Point mutations in a minibinder against a YlxR family protein

Target, a YlxR family protein from the Terrabacteria group (possibly a single domain of it): MAPRTGPERTCVGCRTSGSKLDLIRIVRTPHGEVRVDATGRAPGRGAYVHADRACATAAIAHGSLARSLRVGLRAEEAARLGNEIEREIERDVRR

Starting minibinder, 92 residues: PSERFKELKELFDEYDQDLFWAILNAVIGYLKGDYPSREAAIEAALDMIEADIDQGIGEELFEELYKRYGLDPDNPEEAARVLFEIMERYLQ

Predicted complex (target, then binder):
């Protein structure tokens, strides 16, 4: 019996599970910075969103991303993070 | 000492390779002086494990960790400490 194609994570935007390969990891670093983790291996608390604008927008706008990371995000930080996620979505589509 | 590290890596490779490397990168950061104390670095590893447990992720991996190493998912602090120590010893 073959295992699933890699580990699954729950998207904090839509609250459904999917392959980690279809998700973007957002990390709160040990120093408190929140950023996209393109490698999937950065140290720090992680949360996941589908590489999909609807999921990213919902996760930020509804606060589920900040809650999952146990961090407060100022409006400017949330906007910067949203732009960072958008760039990662665009890189994933061109693949 | 390296045998335990290799066995651990093989287990994580089957289930969640990226979690293994995220914890290992925290150990590397500690050894480079990126943390104010060893306990702070272990707490970072704990936080990573707790995020997965809180999200209901990695149940099969943690079941195997419990069976093979006695690392109880209800005591994630101990799991983080043991995993950190295994990796730390390998890198030193």
């Amino acid at each position: 019996m073959a295992p699933r194609t890699g580990p699954e994570r729950t998207c904090v935007g839509c609250r459904t599970s999917g392959s980690k390969l279809d998700l973007i990891r957002i990390v709160r670093t040990p120093h408190g910075e929140v950023r996209v983790d393109a490698t999937g291996r950065a140290p720090g608390r992680g949360a996941y969103v589908h590489a999909d604008r609807a999921c990213a927008t919902a996760a930020i706008a509804h606060g589920s991303l900040a809650r999952s990371l146990r961090v407060g995000l100022r409006a400017e930080e949330a906007a910067r993070l949203g732009n960072e996620i958008e760039r990662e979505i665009e890189r994933d589509v061109r693949r | 000492p390296s045998e335990r590290f290799k066995e651990l890596k093989e287990l994580f490779d089957e289930y969640d390779q990226d979690l293994f490397w995220a914890i290992l990168n925290a150990v590397i950061g500690y050894l480079k002086g990126d943390y104010p104390s060893r306990e702070a670095a272990i707490e970072a590893a704990l936080d990573m494990i707790e995020a997965d447990i809180d999200q209901g992720i990695g149940e099969e991996l943690f079941e195997e960790l419990y069976k093979r190493y006695g690392l109880d998912p209800d005591n994630p602090e101990e799991a983080a400490r043991v995993l950190f120590e295994i990796m730390e010893r390998y890198l030193q």

The site was rich in positive charge. It centered on a target loop running from G40 to R45, with the target's R9, K20, R25, R28 and R70 in the surrounding area. In the starting design, binder helix 2 lay against target R41, helix 3 covered target P43 to R45, and the loop residue just before helix 2 reached target P7, R9 and K20. All structures and binding outcomes here were computed, and none came from an assay.

Each mutation was made in the binder, on the best design so far, and compared with that design.

1. The D52R variant was scored against the starting design, and its predicted binding was worse. Binder D52, in helix 3, had formed a salt bridge with target R9. With arginine there, the complex could not be modelled reliably. The likely problem was the charge reversal, which would replace an attraction with a repulsion.

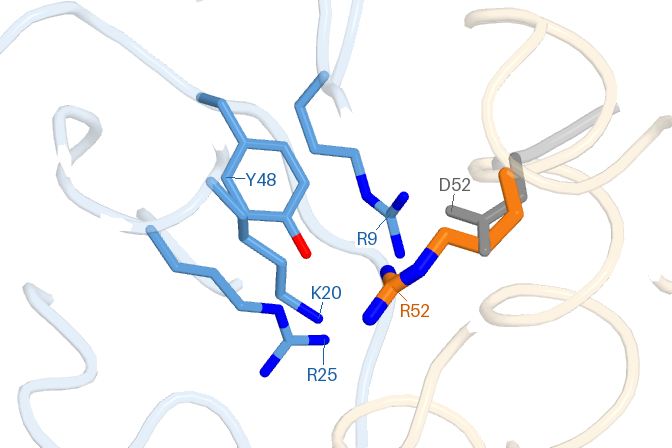
D52R laid onto the earlier design's pose, with the old side chain in gray, the new one in orange, and target R9, K20, R25 and Y48 in blue. In every panel, a dashed line is a polar contact in that particular model; the discussion ignores those that don't recur across predictions.

2. A51W made predicted binding weaker. The small helix 3 alanine had rested against target R45, and the tryptophan variant had no well-defined binding mode. A large, rigid indole was probably hard to accommodate so close to the target loop.

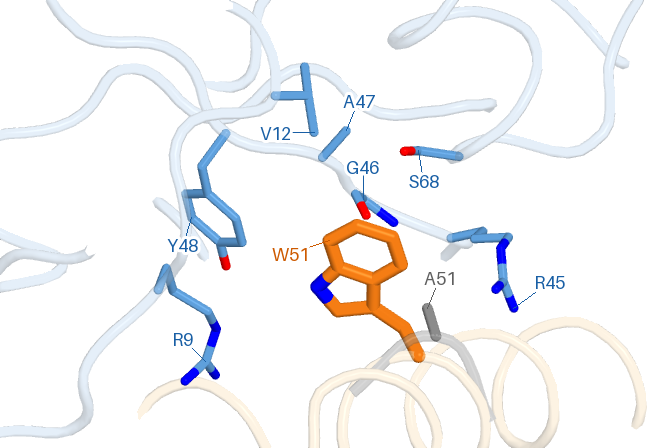
A51W with target R9, R45, G46 and Y48 among its surroundings.

3. With A22Y, predicted binding suffered. Binder A22, in helix 2, had touched target R41. The variant's placement was uncertain, so I can only infer that an aromatic ring was the wrong shape for the space beside that arginine.

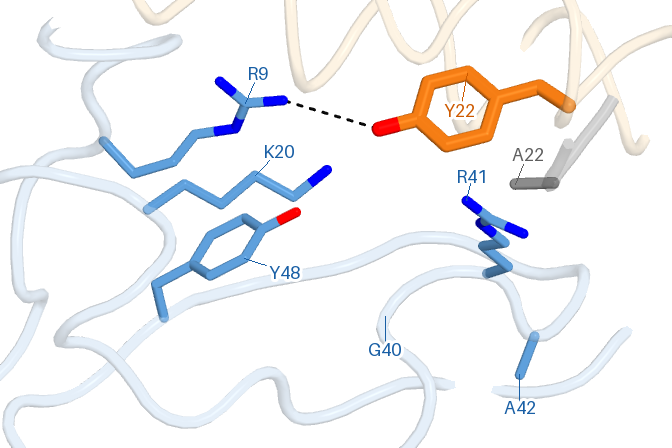
A22Y near target G40, R41, A42 and Y48.

4. The A51E variant was expected to bind about as well as the starting design. Where alanine had only leaned on target R45, glutamate formed salt bridges with target R9 and R25, and both hydrogen-bonded to and packed against target Y48. Binder A26 and A44 also gained contact with target P43, and binder D47 with target G44. However, binder D16 lost its hold on target P7, R9 and K20. The gains and losses may have cancelled, and the mutation was not kept.

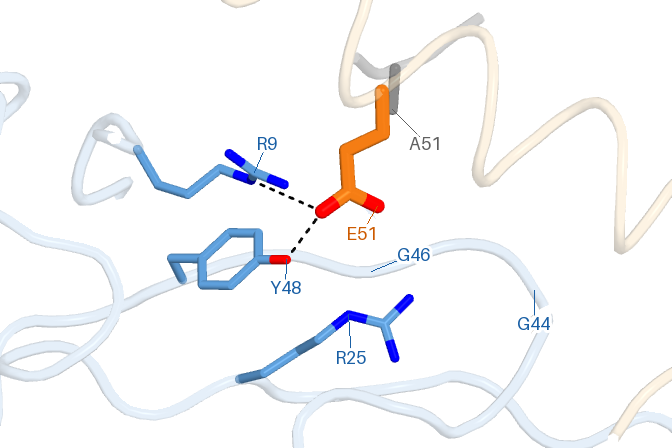
A51E, with the old binder laid onto the new pose, beside target R9, R25, G44, G46 and Y48.

5. Here's what D16S did to this binder: it lowered predicted affinity. From the loop before helix 2, D16 had contacted target P7 and formed salt bridges with target R9 and K20. No dependable structure emerged for the variant, but a short, neutral serine could not supply those charge pairs, which plausibly explains the drop.

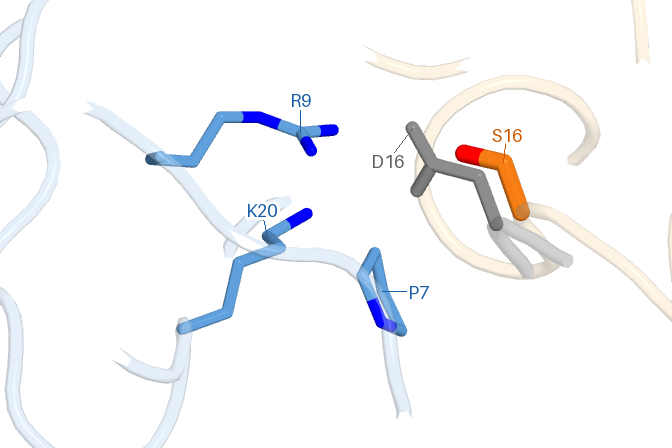
D16S with target P7, R9 and K20.

6. The A22Q variant was compared with the starting design, and its modelled binding was judged better. Glutamine kept alanine's contact with target R41, packed against target R25, and hydrogen-bonded to both R25 and the backbone of target G40. Its slender side chain ends in an amide that can donate and accept hydrogen bonds, which probably suited this polar spot better than tyrosine's ring had. A22Q was carried forward.

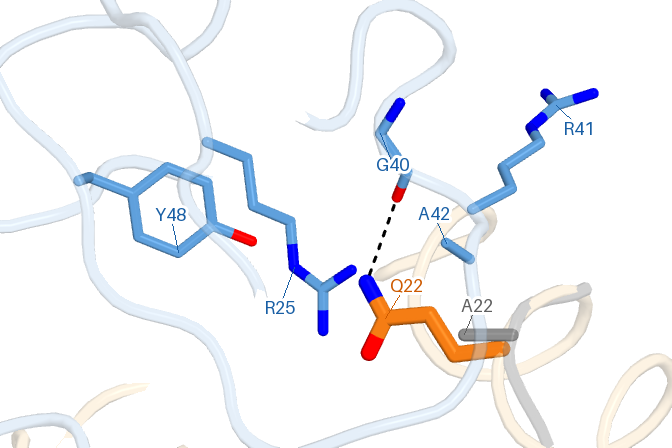
A22Q with target R25, G40, R41, A42 and Y48.

7. W21Y made computed binding stronger. Both the old and the new helix 2 side chain lay against target R41, so the contacts did not explain the gain. Either aromatic ring is a reasonable partner for arginine's flat, positively charged end. The best design so far became W21Y/A22Q.

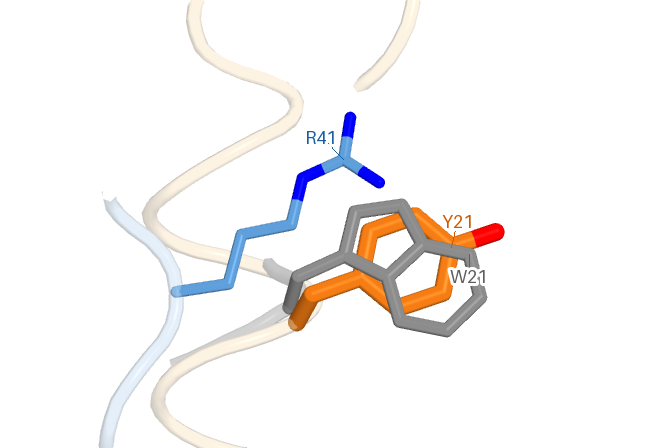
W21Y beside target R41.

8. As for E14P, predicted binding suffered badly. Binder E14, in helix 1, had made no consistent contact with the target, yet the proline variant could not be placed with any certainty. Proline lacks the backbone NH that helices use for hydrogen bonding, so it may have distorted the end of helix 1 and displaced the nearby binder residues D16 and D18.

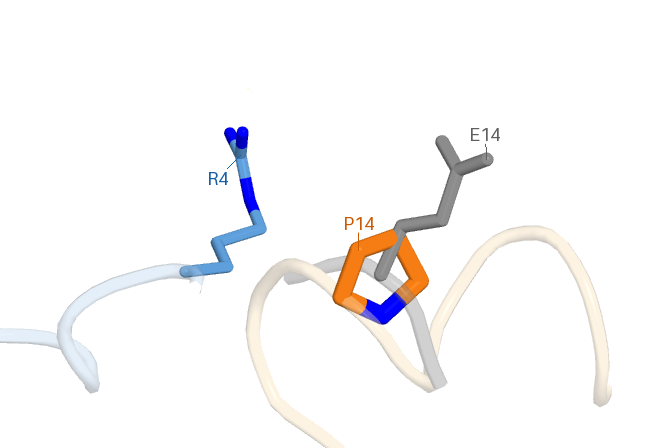
E14P laid onto the earlier design's pose, with target R4.

9. The D18H variant was expected to bind far more weakly than the best design so far. Binder D18, in helix 2, had packed against target K20 and R41 and formed salt bridges with both. The histidine variant gave no trustworthy complex. A bulkier, mostly neutral ring would presumably be a poor substitute for a carboxylate between these positive groups.

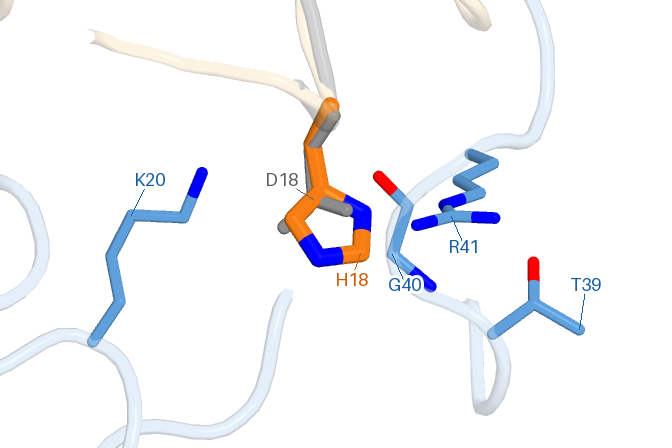
D18H laid onto the earlier design's pose, with target K20, T39, G40 and R41.

10. Y15E left predicted affinity about unchanged. The helix 1 tyrosine had rested on target R4, whereas glutamate only grazed target P7. This suggests that the R4 contact mattered little, and that an extra negative charge without a close partner added little, even against so basic a target. Y15 stayed.

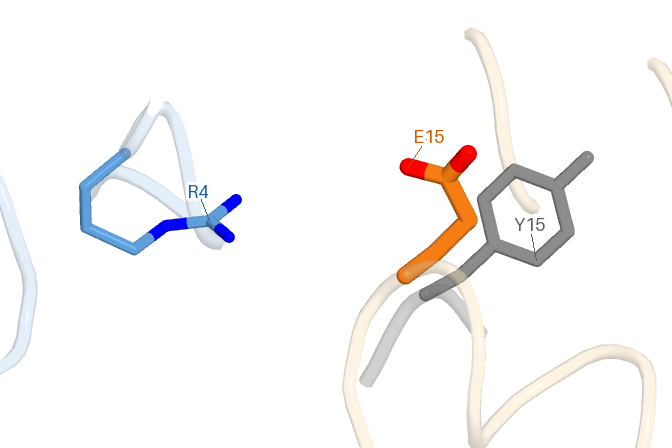
Y15E with target R4.

11. The Q22K variant was weighed against the best design so far, and its predicted binding was far worse. Binder Q22 had hydrogen-bonded to target R25 and the G40 backbone while packing against R25 and R41. The lysine variant had no reliable docking arrangement. Lysine cannot accept a hydrogen bond when charged, and the neighboring arginines would probably repel it.

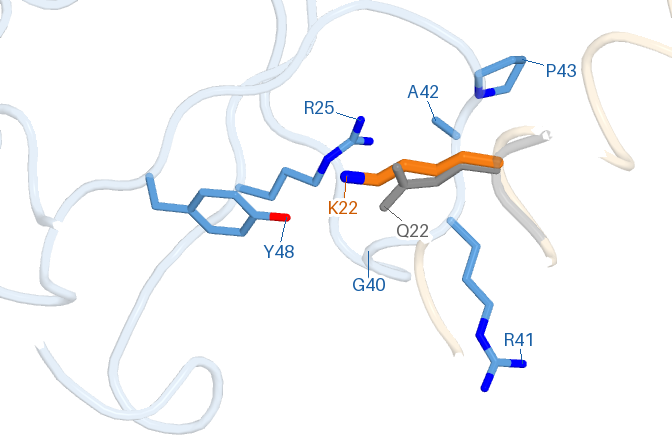
Q22K laid onto the earlier design's pose, near target R25, G40, R41 and Y48.

12. D54E made modelled binding stronger. In the best design so far, D54 on helix 3 had a salt bridge with target R45 alone, while glutamate paired with both R45 and R70 of the target. The charge was the same, so the extra methylene probably helped by giving the carboxylate more reach. D54E was kept, giving W21Y/A22Q/D54E.

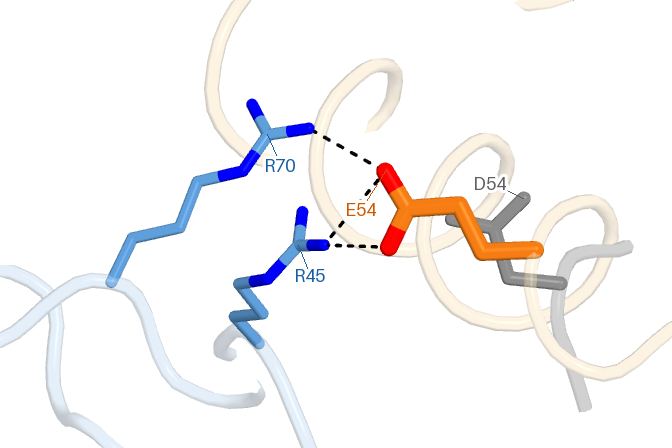
D54E with target R45 and R70.

13. With D16W, predicted binding fell sharply. The aspartate's contact with target P7 and salt bridges with target R9 and K20 gave way to an uncertain complex. Since both small serine and large tryptophan did poorly here, the missing negative charge was the simplest shared explanation, perhaps compounded in this case by bulk.

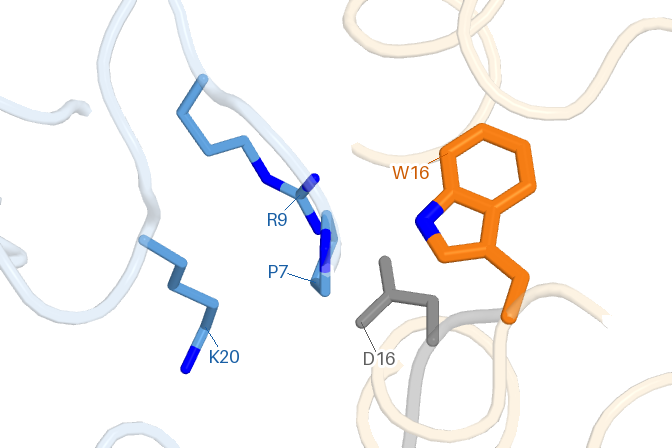
D16W with target P7, R9 and K20.

14. The D18N variant was expected to show much weaker binding than the best design so far. Asparagine sat against target G40 and R41 and hydrogen-bonded to R41, but aspartate's salt bridges with target K20 and R41 were gone. Binder Q55 also moved its hydrogen bond from the backbone of target T10 to that of G46. Because asparagine is nearly the same shape as aspartate, this comparison pointed to charge as the important property.

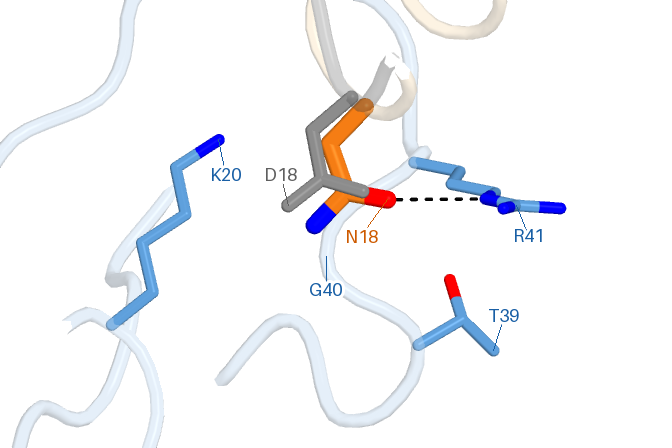
D18N with target K20, T39, G40 and R41.

15. Here's what A51Q did: it raised predicted affinity. Glutamine preserved alanine's packing against target R45 and added a hydrogen bond to the backbone of target G46. Elsewhere, binder D16 gained contact with target G6, while hydrogen bonds from binder Q22 to target R25 and from binder Q55 to the target T10 backbone were lost. Glutamine may have suited the position because it was more flexible than tryptophan and, unlike glutamate, left D16 engaged. A51Q was carried forward.

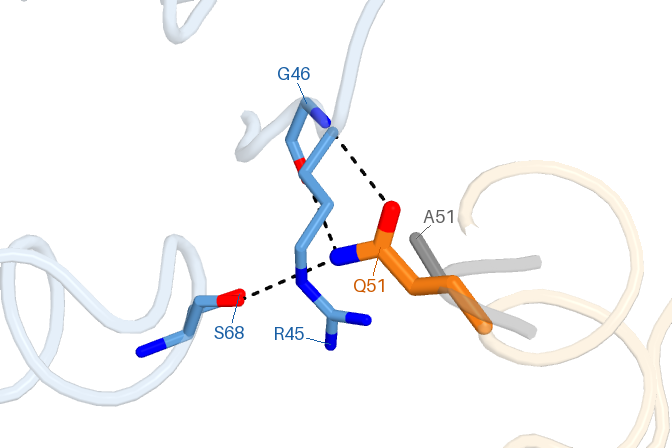
A51Q with target R45, G46 and S68.

16. The Q22L variant was scored against the updated design, and its computed binding was far worse. Binder Q22 had still been packing against target R25 and R41 and hydrogen-bonding to the backbone of target G40. The leucine variant yielded no convincing complex. Leucine is of similar size but branched and nonpolar, so filling the space was apparently not enough.

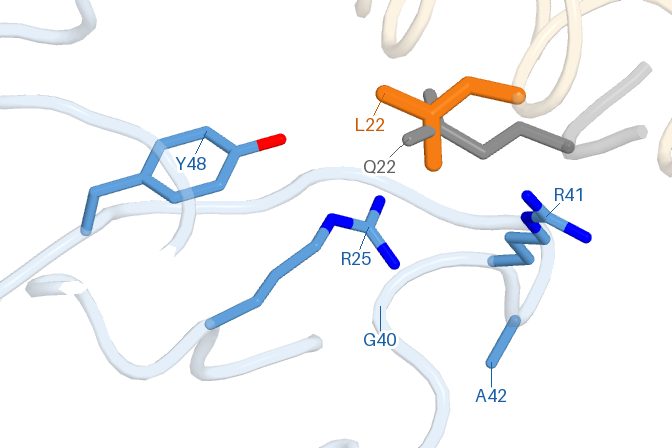
Q22L with target R25, G40, R41, A42 and Y48.

17. D18N, now on the design containing A51Q, made predicted binding much weaker. Aspartate's salt bridges with target K20 and R41 were lost, as was its packing against R41, and asparagine contacted only target G40. The apparent need for charge thus held in both backgrounds.

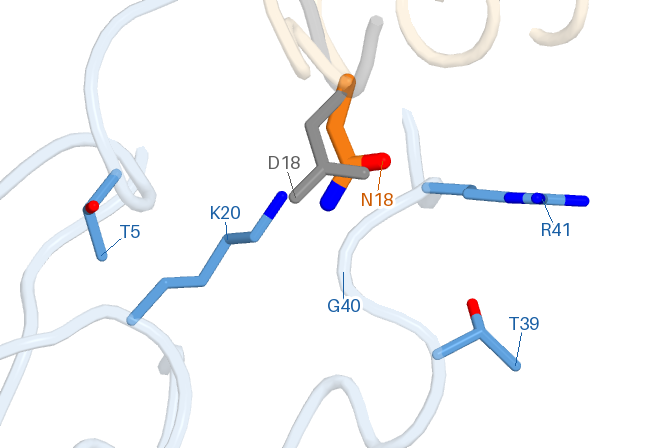
D18N with target T5, K20, T39, G40 and R41.

18. In the case of D18L, modelled binding suffered heavily. Leucine had no way to reproduce aspartate's salt bridges with target K20 and R41, and the variant's position on the target was unresolved. Histidine, asparagine and leucine differ in shape and polarity, so their shared lack of a negative charge was the likeliest cause.

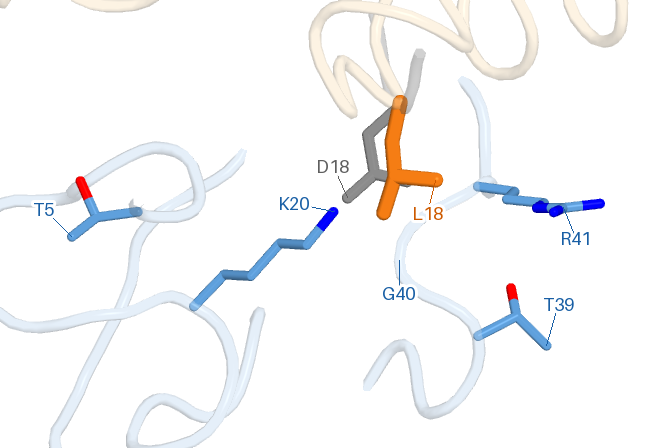
D18L with target T5, K20, T39, G40 and R41.

The best design overall was W21Y/A22Q/A51Q/D54E. It was predicted to bind far better than the starting design, and its interface was modelled with confidence.

Its sequence: PSERFKELKELFDEYDQDLFYQILNAVIGYLKGDYPSREAAIEAALDMIEQDIEQGIGEELFEELYKRYGLDPDNPEEAARVLFEIMERYLQ

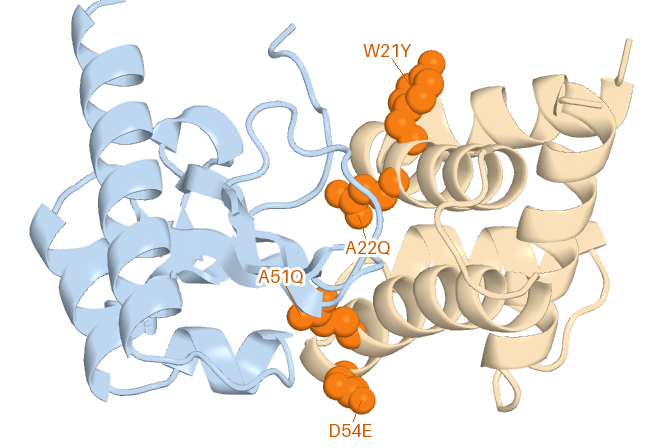
The whole final complex, with the target in pale blue, the binder in pale orange, and the side chains changed by W21Y/A22Q/A51Q/D54E as orange spheres.

Against this target, the predictions favored acidic side chains placed directly opposite basic ones. The clearest cases were binder D18 with target K20 and R41, and binder D16 and D52 with target R9. At binder position 54, glutamate was preferred to aspartate and paired with target R70 in the final model. Around the target's central loop, the predictions favored tyrosine over tryptophan at binder position 21, against R41, and glutamine at binder positions 22 and 51, where it could lie along arginines and hydrogen-bond to the backbone at target G40 and G46, respectively.

The rest of the final interface was never varied, so its preferences remain untested. Binder D47 paired with target R28, binder N25 and M48 met the central loop, binder Y35 touched target P30, and binder I57 lay against target P7 and R9.

The predictions disfavored removing the negative charge at binder positions 16 or 18, reversing it at 52, putting tryptophan at 51, using tyrosine, lysine or leucine at 22, and placing proline at 14 in helix 1. Additional acids at 15 and 51 brought no net predicted gain, so the placement of a charge appeared to matter more than the binder's total charge.